The target is coenzyme PQQ synthesis protein D (PqqD) from Clostridium.

Target sequence: MVKIVSTDFPIRVVEKTDFFYLFNTKTFETISLDKISIRIFEKIKYKGVCTNDELNQYAKINNVSEKDVWALIDFLQINQFLSVSKGLNYD

Starting nanobody, numbered sequentially along the chain: QVQLAETGGGLVQPGGARTLSCAASESKFPIDIMGWYRQAPGKPRELVAEITYDGRTKYGDSLKGRFTISRDNAANTVNLQMNNLAPEDTALYYCNAEVKVGRNRAEYWGQGTQVTVSS

In silico complex, binder last:
């Protein structure tokens, strides 16, 4: 079972027009997310820990494909806005 | 997280030419846009040039066709050929990269390389 875990360091969020800019206080990097992506991210952050089944269910509710929601998760993980726990521990 | 390394800065005489290069680290997602920005002391950072993965370019208004951007997608490098340099081109030149996944974007910056055009 794959688990998605929110970060415990502060993230600043600024809404501009139709996008949300997230600032990572650990890496000092900024990303922008559209409205659907920020809703999914905030759901994960609120839960703290989200299973793959829960994520896929939330994607379905928001009319987002499983492929697209997992691309979003990979994007957030690479930019250190969340972590993904896998069966094999890769660095 | 994409790391960017600029090279090619330095001192150059007016009317001279210089090529800046920027190498990006490996990225799981294709780098959609690579480009160059510059900042002279006391001035805001401005676009110099950007180039998309499929080769479309955009240049800053102040360049008057003197600069050419190119990229090598296999090497994750972007180059800026600067010709007929003038004192007003003196600035810190920053490499920039943008990764897109769907409508979501991450932006990365290099530390900059100084270009100084002597009077």
């Amino acid at each position: 079972m794959v688990k998605i875990v929110s970060t415990d360091f502060p993230i600043r969020v600024v809404e501009k027009t139709d996008f949300f800019y997230l600032f990572n206080t650990k890496t000092f990097e900024t990303i922008s997310l559209d409205k659907i992506s920020i809703r999914i991210f905030e759901k994960i952050k609120y839960k703290g820990v989200c299973t793959n089944d829960e994520l896929n269910q939330y994607a379905k509710i928001n009319n987002v494909s499983e492929k697209d929601v997992w691309a979003l998760i990979d994007f957030l993980q690479i930019n250190q806005f969340l972590s993904v726990s896998k069966g094999l521990n890769y660095d | 997280q994409v790391q960017l390394a600029e090279t090619g800065g330095g001192l150059v005489q007016p009317g001279g030419a210089r090529t800046l290069s920027c190498a990006a680290s490996e990225s799981k997602f294709p780098i959609d846009i690579m480009g160059w920005y510059r900042q002279a002391p006391g001035k805001p950072r401005e676009l110099v040039a950007e180039i998309t993965y499929d080769g479309r370019t955009k240049y800053g208004d102040s360049l008057k066709g003197r600069f050419t951007i190119s990229r090598d997608n296999a090497a994750n490098t972007v180059n800026l050929q600067m010709n007929n340099l003038a004192p007003e081109d003196t600035a810190l030149y920053y490499c920039n990269a943008e990764v897109k996944v769907g409508r979501n974007r991450a932006e990365y910056w290099g530390q900059g390389t100084q270009v100084t055009v002597s009077s």

None of these binders has been made or tested; all structures and binding effects are predictions.

## Mutant 1

In the starting nanobody, our first parent, CDR1's Lys28 rests against target Ile78, while CDR3's Tyr108 touches target Glu29 and hydrogen-bonds to Asn79. What does K28L+Y108G do?

Prediction: It is expected to hurt badly. No reliable binding pose emerges, so contacts cannot explain why, though glycine removes the tyrosine ring and may loosen the loop.

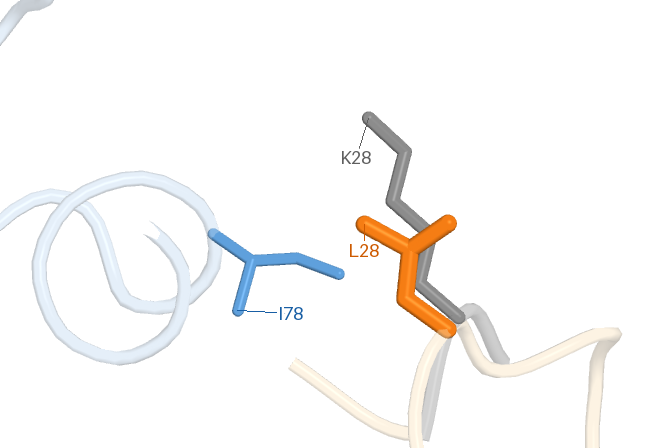
K28L beside target Ile78, with the old side chain gray, the new one orange and target residues blue. Each close-up shows one of several predicted models, with close polar atoms joined by dashes; the description keeps to bonds found in a majority of the models.

## Mutant 2

CDR3's Arg103 touches target Phe19 and forms a salt bridge with Asp34, while binder Arg105 pairs backbones with target Ser32. How does R103N+R105Y fare?

Prediction: Binding is expected to stay about level, and the parent stands. Binder Asn103 hydrogen-bonds to target Asp34, and binder Tyr105 keeps the backbone bond and leans on target Ser32, perhaps offsetting the lost contacts.

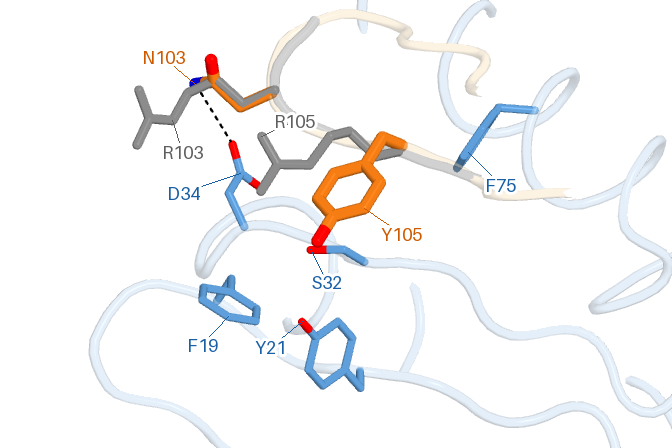
R103N+R105Y near target Phe19, Ser32 and Asp34.

## Mutant 3

Binder Arg105 holds target Ser32 through its backbone, and binder Glu107 only grazes target Thr30. What follows from R105S+E107F?

Prediction: This mutant is a better predicted binder and becomes the parent. Binder Phe107 lies against target Tyr21, Thr30, Ile31 and Ser32 and pairs backbones with Thr30, while binder Ser105 adds hydrogen bonding to target Ser32. A ring covering the target's strands plausibly contributes, but the two edits are not separated here.

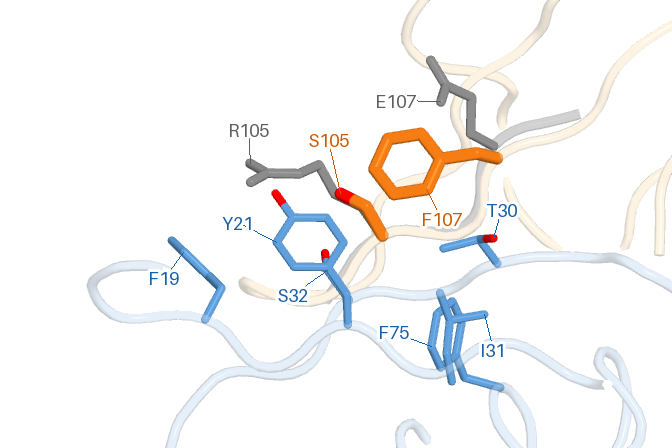
R105S+E107F with target Tyr21, Thr30, Ile31 and Ser32.

## Mutant 4

Val99 in CDR3 just brushes target Phe75. Does V99T matter?

Prediction: It is expected to make little difference and is not kept. Threonine, similar in shape, makes the same marginal contact, and binder Phe29 picks up contact with target Asp74.

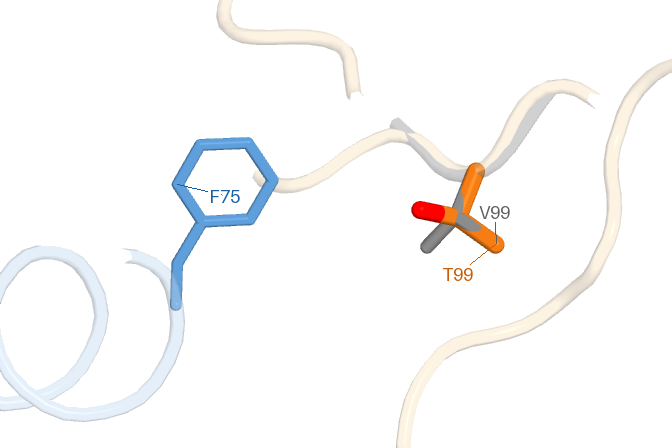
V99T near target Phe75.

## Mutant 5

Binder Ser105 bonds to target Ser32, and binder Phe107 covers target Tyr21 and Thr30 through Ser32. What about S105Y+F107E?

Prediction: The pair is predicted to impair binding severely. Binder Tyr105 touches target Ser32 and hydrogen-bonds to Tyr21, but binder Glu107 retains only the backbone bond to target Thr30. The new tyrosine apparently cannot make up for the lost phenylalanine packing.

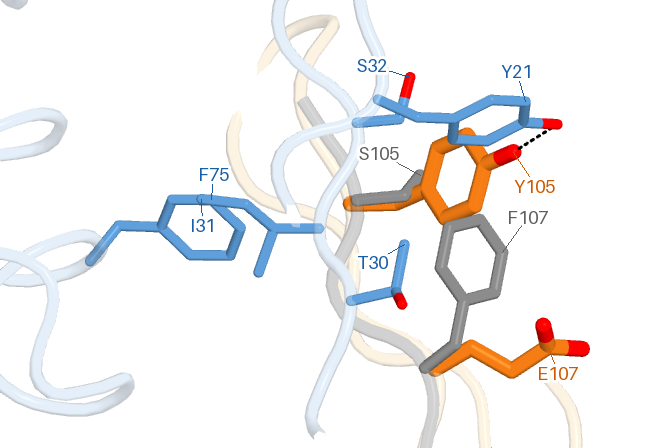
S105Y+F107E with target Tyr21, Thr30, Ile31 and Ser32.

## Mutant 6

CDR3's Val101 sits against target Phe75. What does one more carbon, V101L, do?

Prediction: It is predicted to improve binding and is carried forward. Leucine reaches target Ala71 and Leu72 as well as Phe75. Fuller hydrophobic contact with this helix probably outweighs the loss of the salt bridge between binder Arg103 and target Asp34.

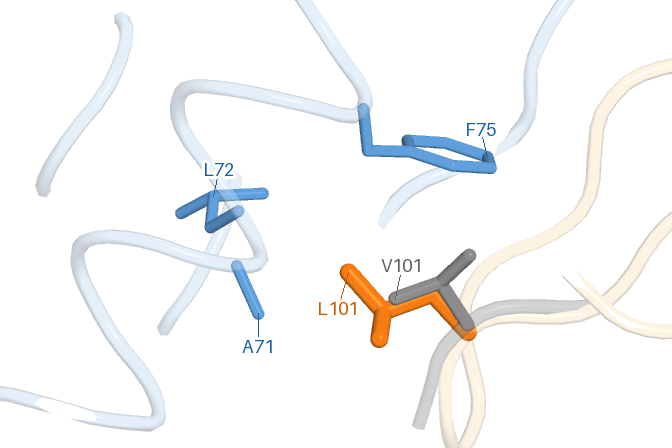
V101L beside target Ala71, Leu72 and Phe75.

## Mutant 7

Binder Ser105 pairs backbones with target Ser32, and binder Phe107 spans target Tyr21 and the neighbouring strand. How does S105D+F107L compare?

Prediction: It is a far poorer predicted binder. Binder Asp105 adds hydrogen bonding to target Ser32, but binder Leu107 keeps only its backbone bond, and binder Arg103 leaves target Phe19. Leucine may be a poor substitute for a flat ring, though either edit could contribute.

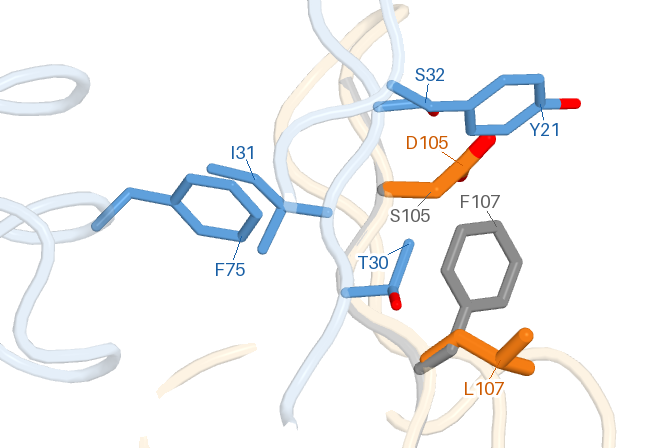
S105D+F107L among target Tyr21, Thr30, Ile31 and Ser32.

## Mutant 8

CDR2's Tyr53 has no lasting target contact, and binder Val99 skims target Phe75. What comes of Y53K+V99T?

Prediction: Expected binding hardly moves, so neither edit is kept. The lysine finds no steady partner and the threonine stays marginal, which probably explains the result. Binder Gln1 stops resting on target Glu29, at no apparent cost.

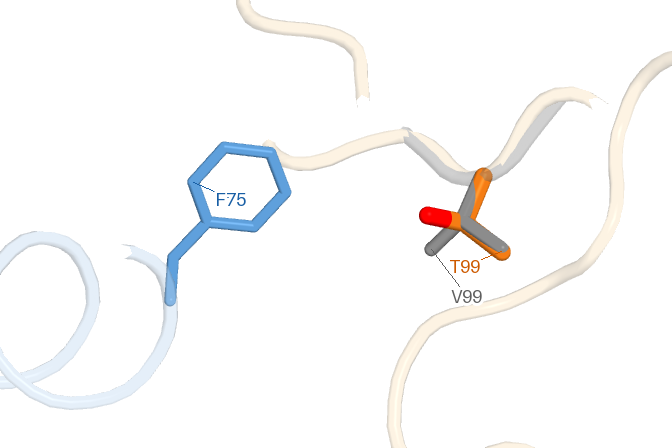
V99T alongside target Phe75.

## Mutant 9

Binder Phe107 lies across the target's strands, and its neighbour Tyr108 meets target Glu29 and Asn79. Where does F107V+Y108F lead?

Prediction: It is expected to hurt greatly. Binder Val107 holds only the backbone bond to target Thr30. Binder Phe108 still touches target Glu29 but, lacking a hydroxyl, loses the bond to Asn79. Both losses may count.

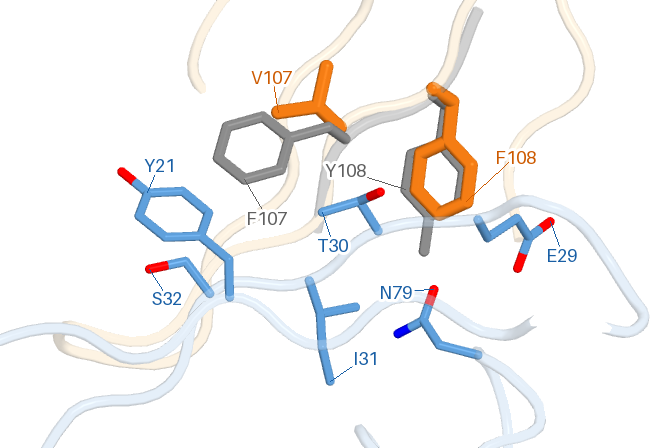
F107V+Y108F with target Tyr21, Glu29, Thr30 and Asn79.

## Mutant 10

Thr52 in CDR2 makes no consistent target contact. Does T52S change anything?

Prediction: Modelled binding is essentially unchanged, and the parent stays. Serine likewise has no steady partner, so the missing methyl is presumably too remote to matter.

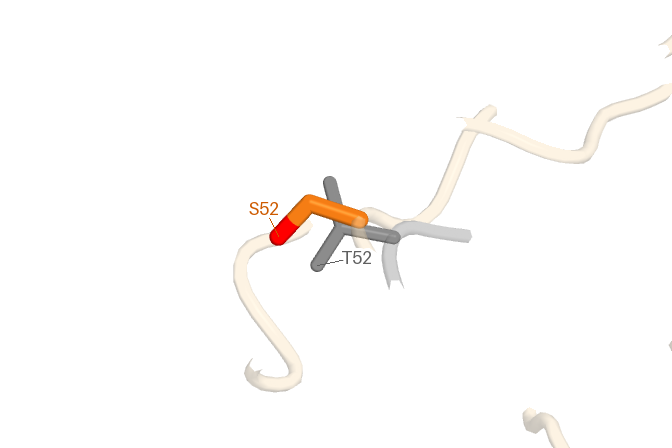
T52S, with no target residue near enough to show.

## Mutant 11

Binder Leu101 nestles against target Ala71, Leu72 and Phe75. What happens with its isomer, in L101I?

Prediction: This edit is predicted to impair binding sharply. Isoleucine touches only target Phe75, as valine did. Both branch next to the backbone, which suggests that leucine's more distant branch is what reaches along the helix.

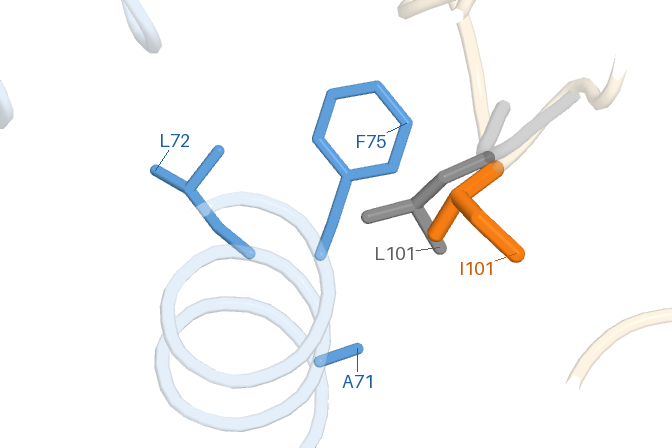
L101I beside target Ala71, Leu72 and Phe75.

## Mutant 12

CDR1's Phe29 contacts target Asp74, Phe75 and Ile78, while binder Ser105 pairs with target Ser32. What does F29Y+S105K bring?

Prediction: It is a comparable predicted binder and does not replace the parent. Binder Tyr29 hydrogen-bonds to target Asp74 and the Ala71 backbone, and binder Lys105 keeps the pairing. The gains may be cancelled as binder Leu101 and Arg103 lose target Leu72 and Phe19, respectively.

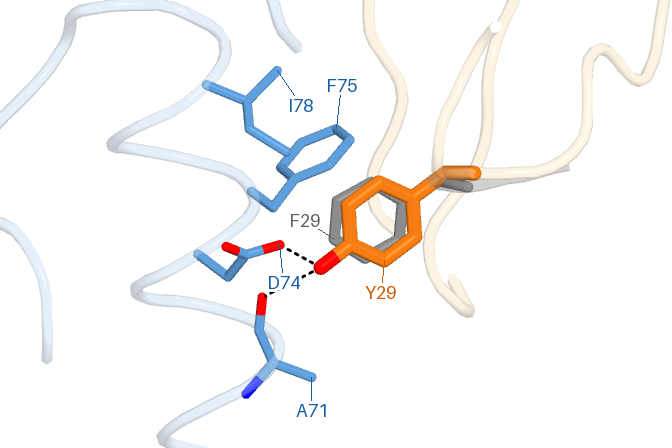
F29Y with target Ala71, Asp74, Phe75 and Ile78.

## Mutant 13

Binder Tyr108 leans on target Glu29 and hydrogen-bonds to Asn79. How does a smaller hydroxyl-bearing residue do, in Y108T?

Prediction: The edit is expected to hurt. Threonine makes no stable target contact, probably because it is too short to reach either partner.

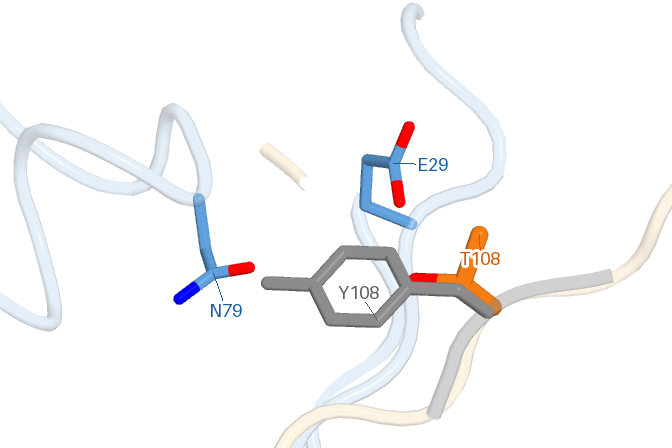
Y108T near target Glu29 and Asn79.

## Mutant 14

Binder Val99 still only grazes target Phe75. What does V99T alone do now that the parent carries Leu101?

Prediction: Binding is again expected to be much the same, and valine stays. Threonine scarcely meets the target, so its polarity seems unimportant. Binder Gln1 again loses its packing against target Glu29.

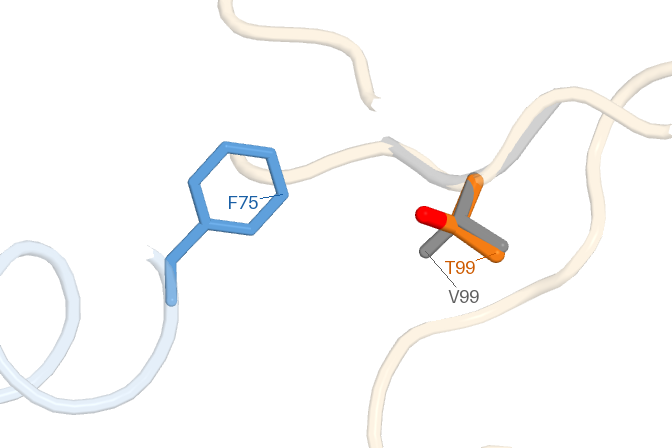
V99T next to target Phe75.

## Mutant 15

In CDR3, Arg103 touches target Phe19 and Asp34, and binder Ala106 touches target Phe75. What is the effect of R103V+A106N?

Prediction: The mutant is a much poorer predicted binder, with no trustworthy pose from which to read contacts. Asparagine may be too large and polar for alanine's place, but neither edit is tested alone.

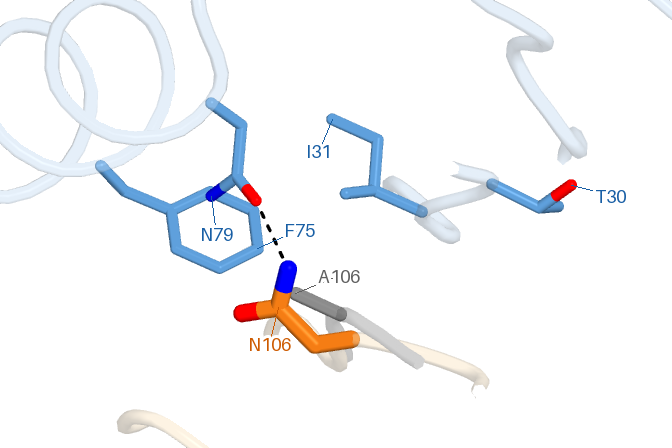
A106N among target Thr30, Ile31, Phe75 and Asn79.

## Mutant 16

Binder Ser105 meets target Ser32 backbone to backbone. What does S105D do by itself?

Prediction: It is predicted to impair binding. Aspartate gains a hydrogen bond to target Ser32, but binder Arg103 loses target Phe19. The new negative charge may divert that arginine or sit poorly near target Asp34.

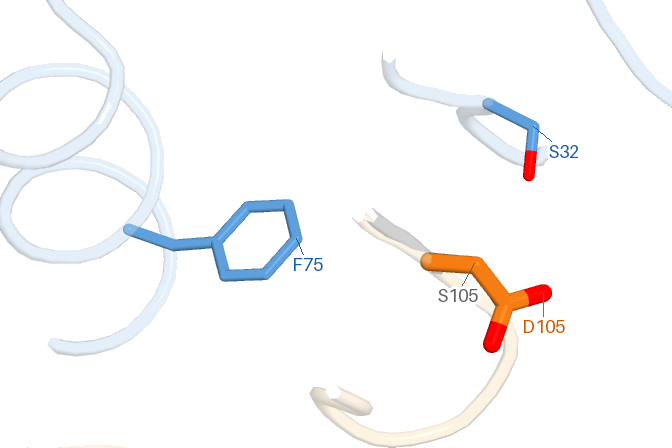
S105D with target Ser32 and Phe75.

## Mutant 17

Binder Arg103 rests on target Phe19 and Asp34, and binder Phe107 on target Tyr21 and Thr30 through Ser32. How does R103N+F107D turn out?

Prediction: The pair is expected to hurt. Binder Asn103 touches only target Asp34, and binder Asp107 keeps only its backbone bond, while binder Ala106 gains target Ile31. Lost ring packing is a likely cause, though the contacts do not explain why the drop is milder than in other mutants replacing Phe107.

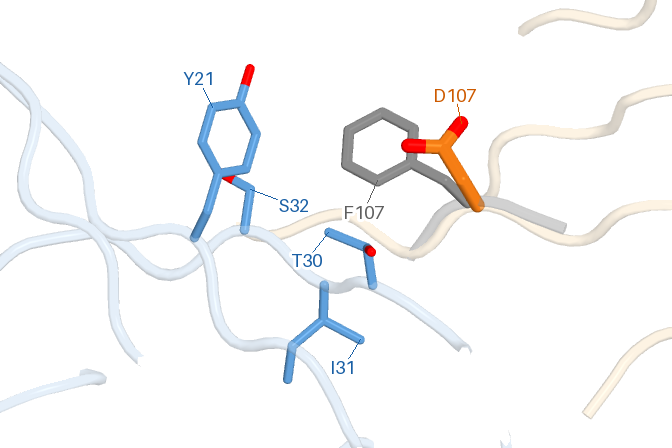
F107D beside target Tyr21, Thr30, Ile31 and Ser32.

## What the target wants

The best design carries V101L+R105S+E107F. It is a far better predicted binder than the start, with a moderately confident modelled interface.

Final sequence: QVQLAETGGGLVQPGGARTLSCAASESKFPIDIMGWYRQAPGKPRELVAEITYDGRTKYGDSLKGRFTISRDNAANTVNLQMNNLAPEDTALYYCNAEVKLGRNSAFYWGQGTQVTVSS

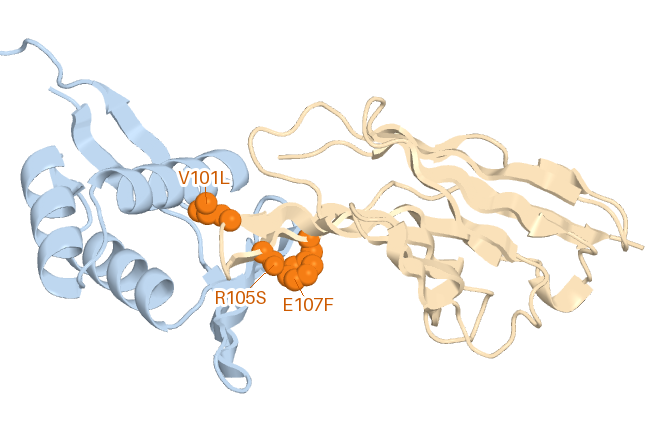
The final complex, with the target pale blue, the binder pale orange and the side chains changed by V101L+R105S+E107F as orange spheres.

The predictions favor a CDR3 that pairs backbones with target Thr30 and Ser32 while covering the nearby strands and helix. On the binder, that means leucine at 101 for the helix, phenylalanine at 107 for the strands, and tyrosine at 108 to reach target Glu29 and Asn79. The evidence for 107 is consistent but comes entirely from paired edits.

Binder position 29 appears to accept phenylalanine or tyrosine against the helix. Binder Gln1, Lys28, Arg103, Asn104 and Ala106 complete the modelled interface, though none is tested alone. The edits tried at binder positions 52, 53 and 99 matter little.

The predictions argue against valine or isoleucine at binder position 101, aspartate at 105, and losing the ring at 107 or 108. They favor side chains shaped to cover this surface, and give little reward for extra hydrogen bonds that come at the expense of packing.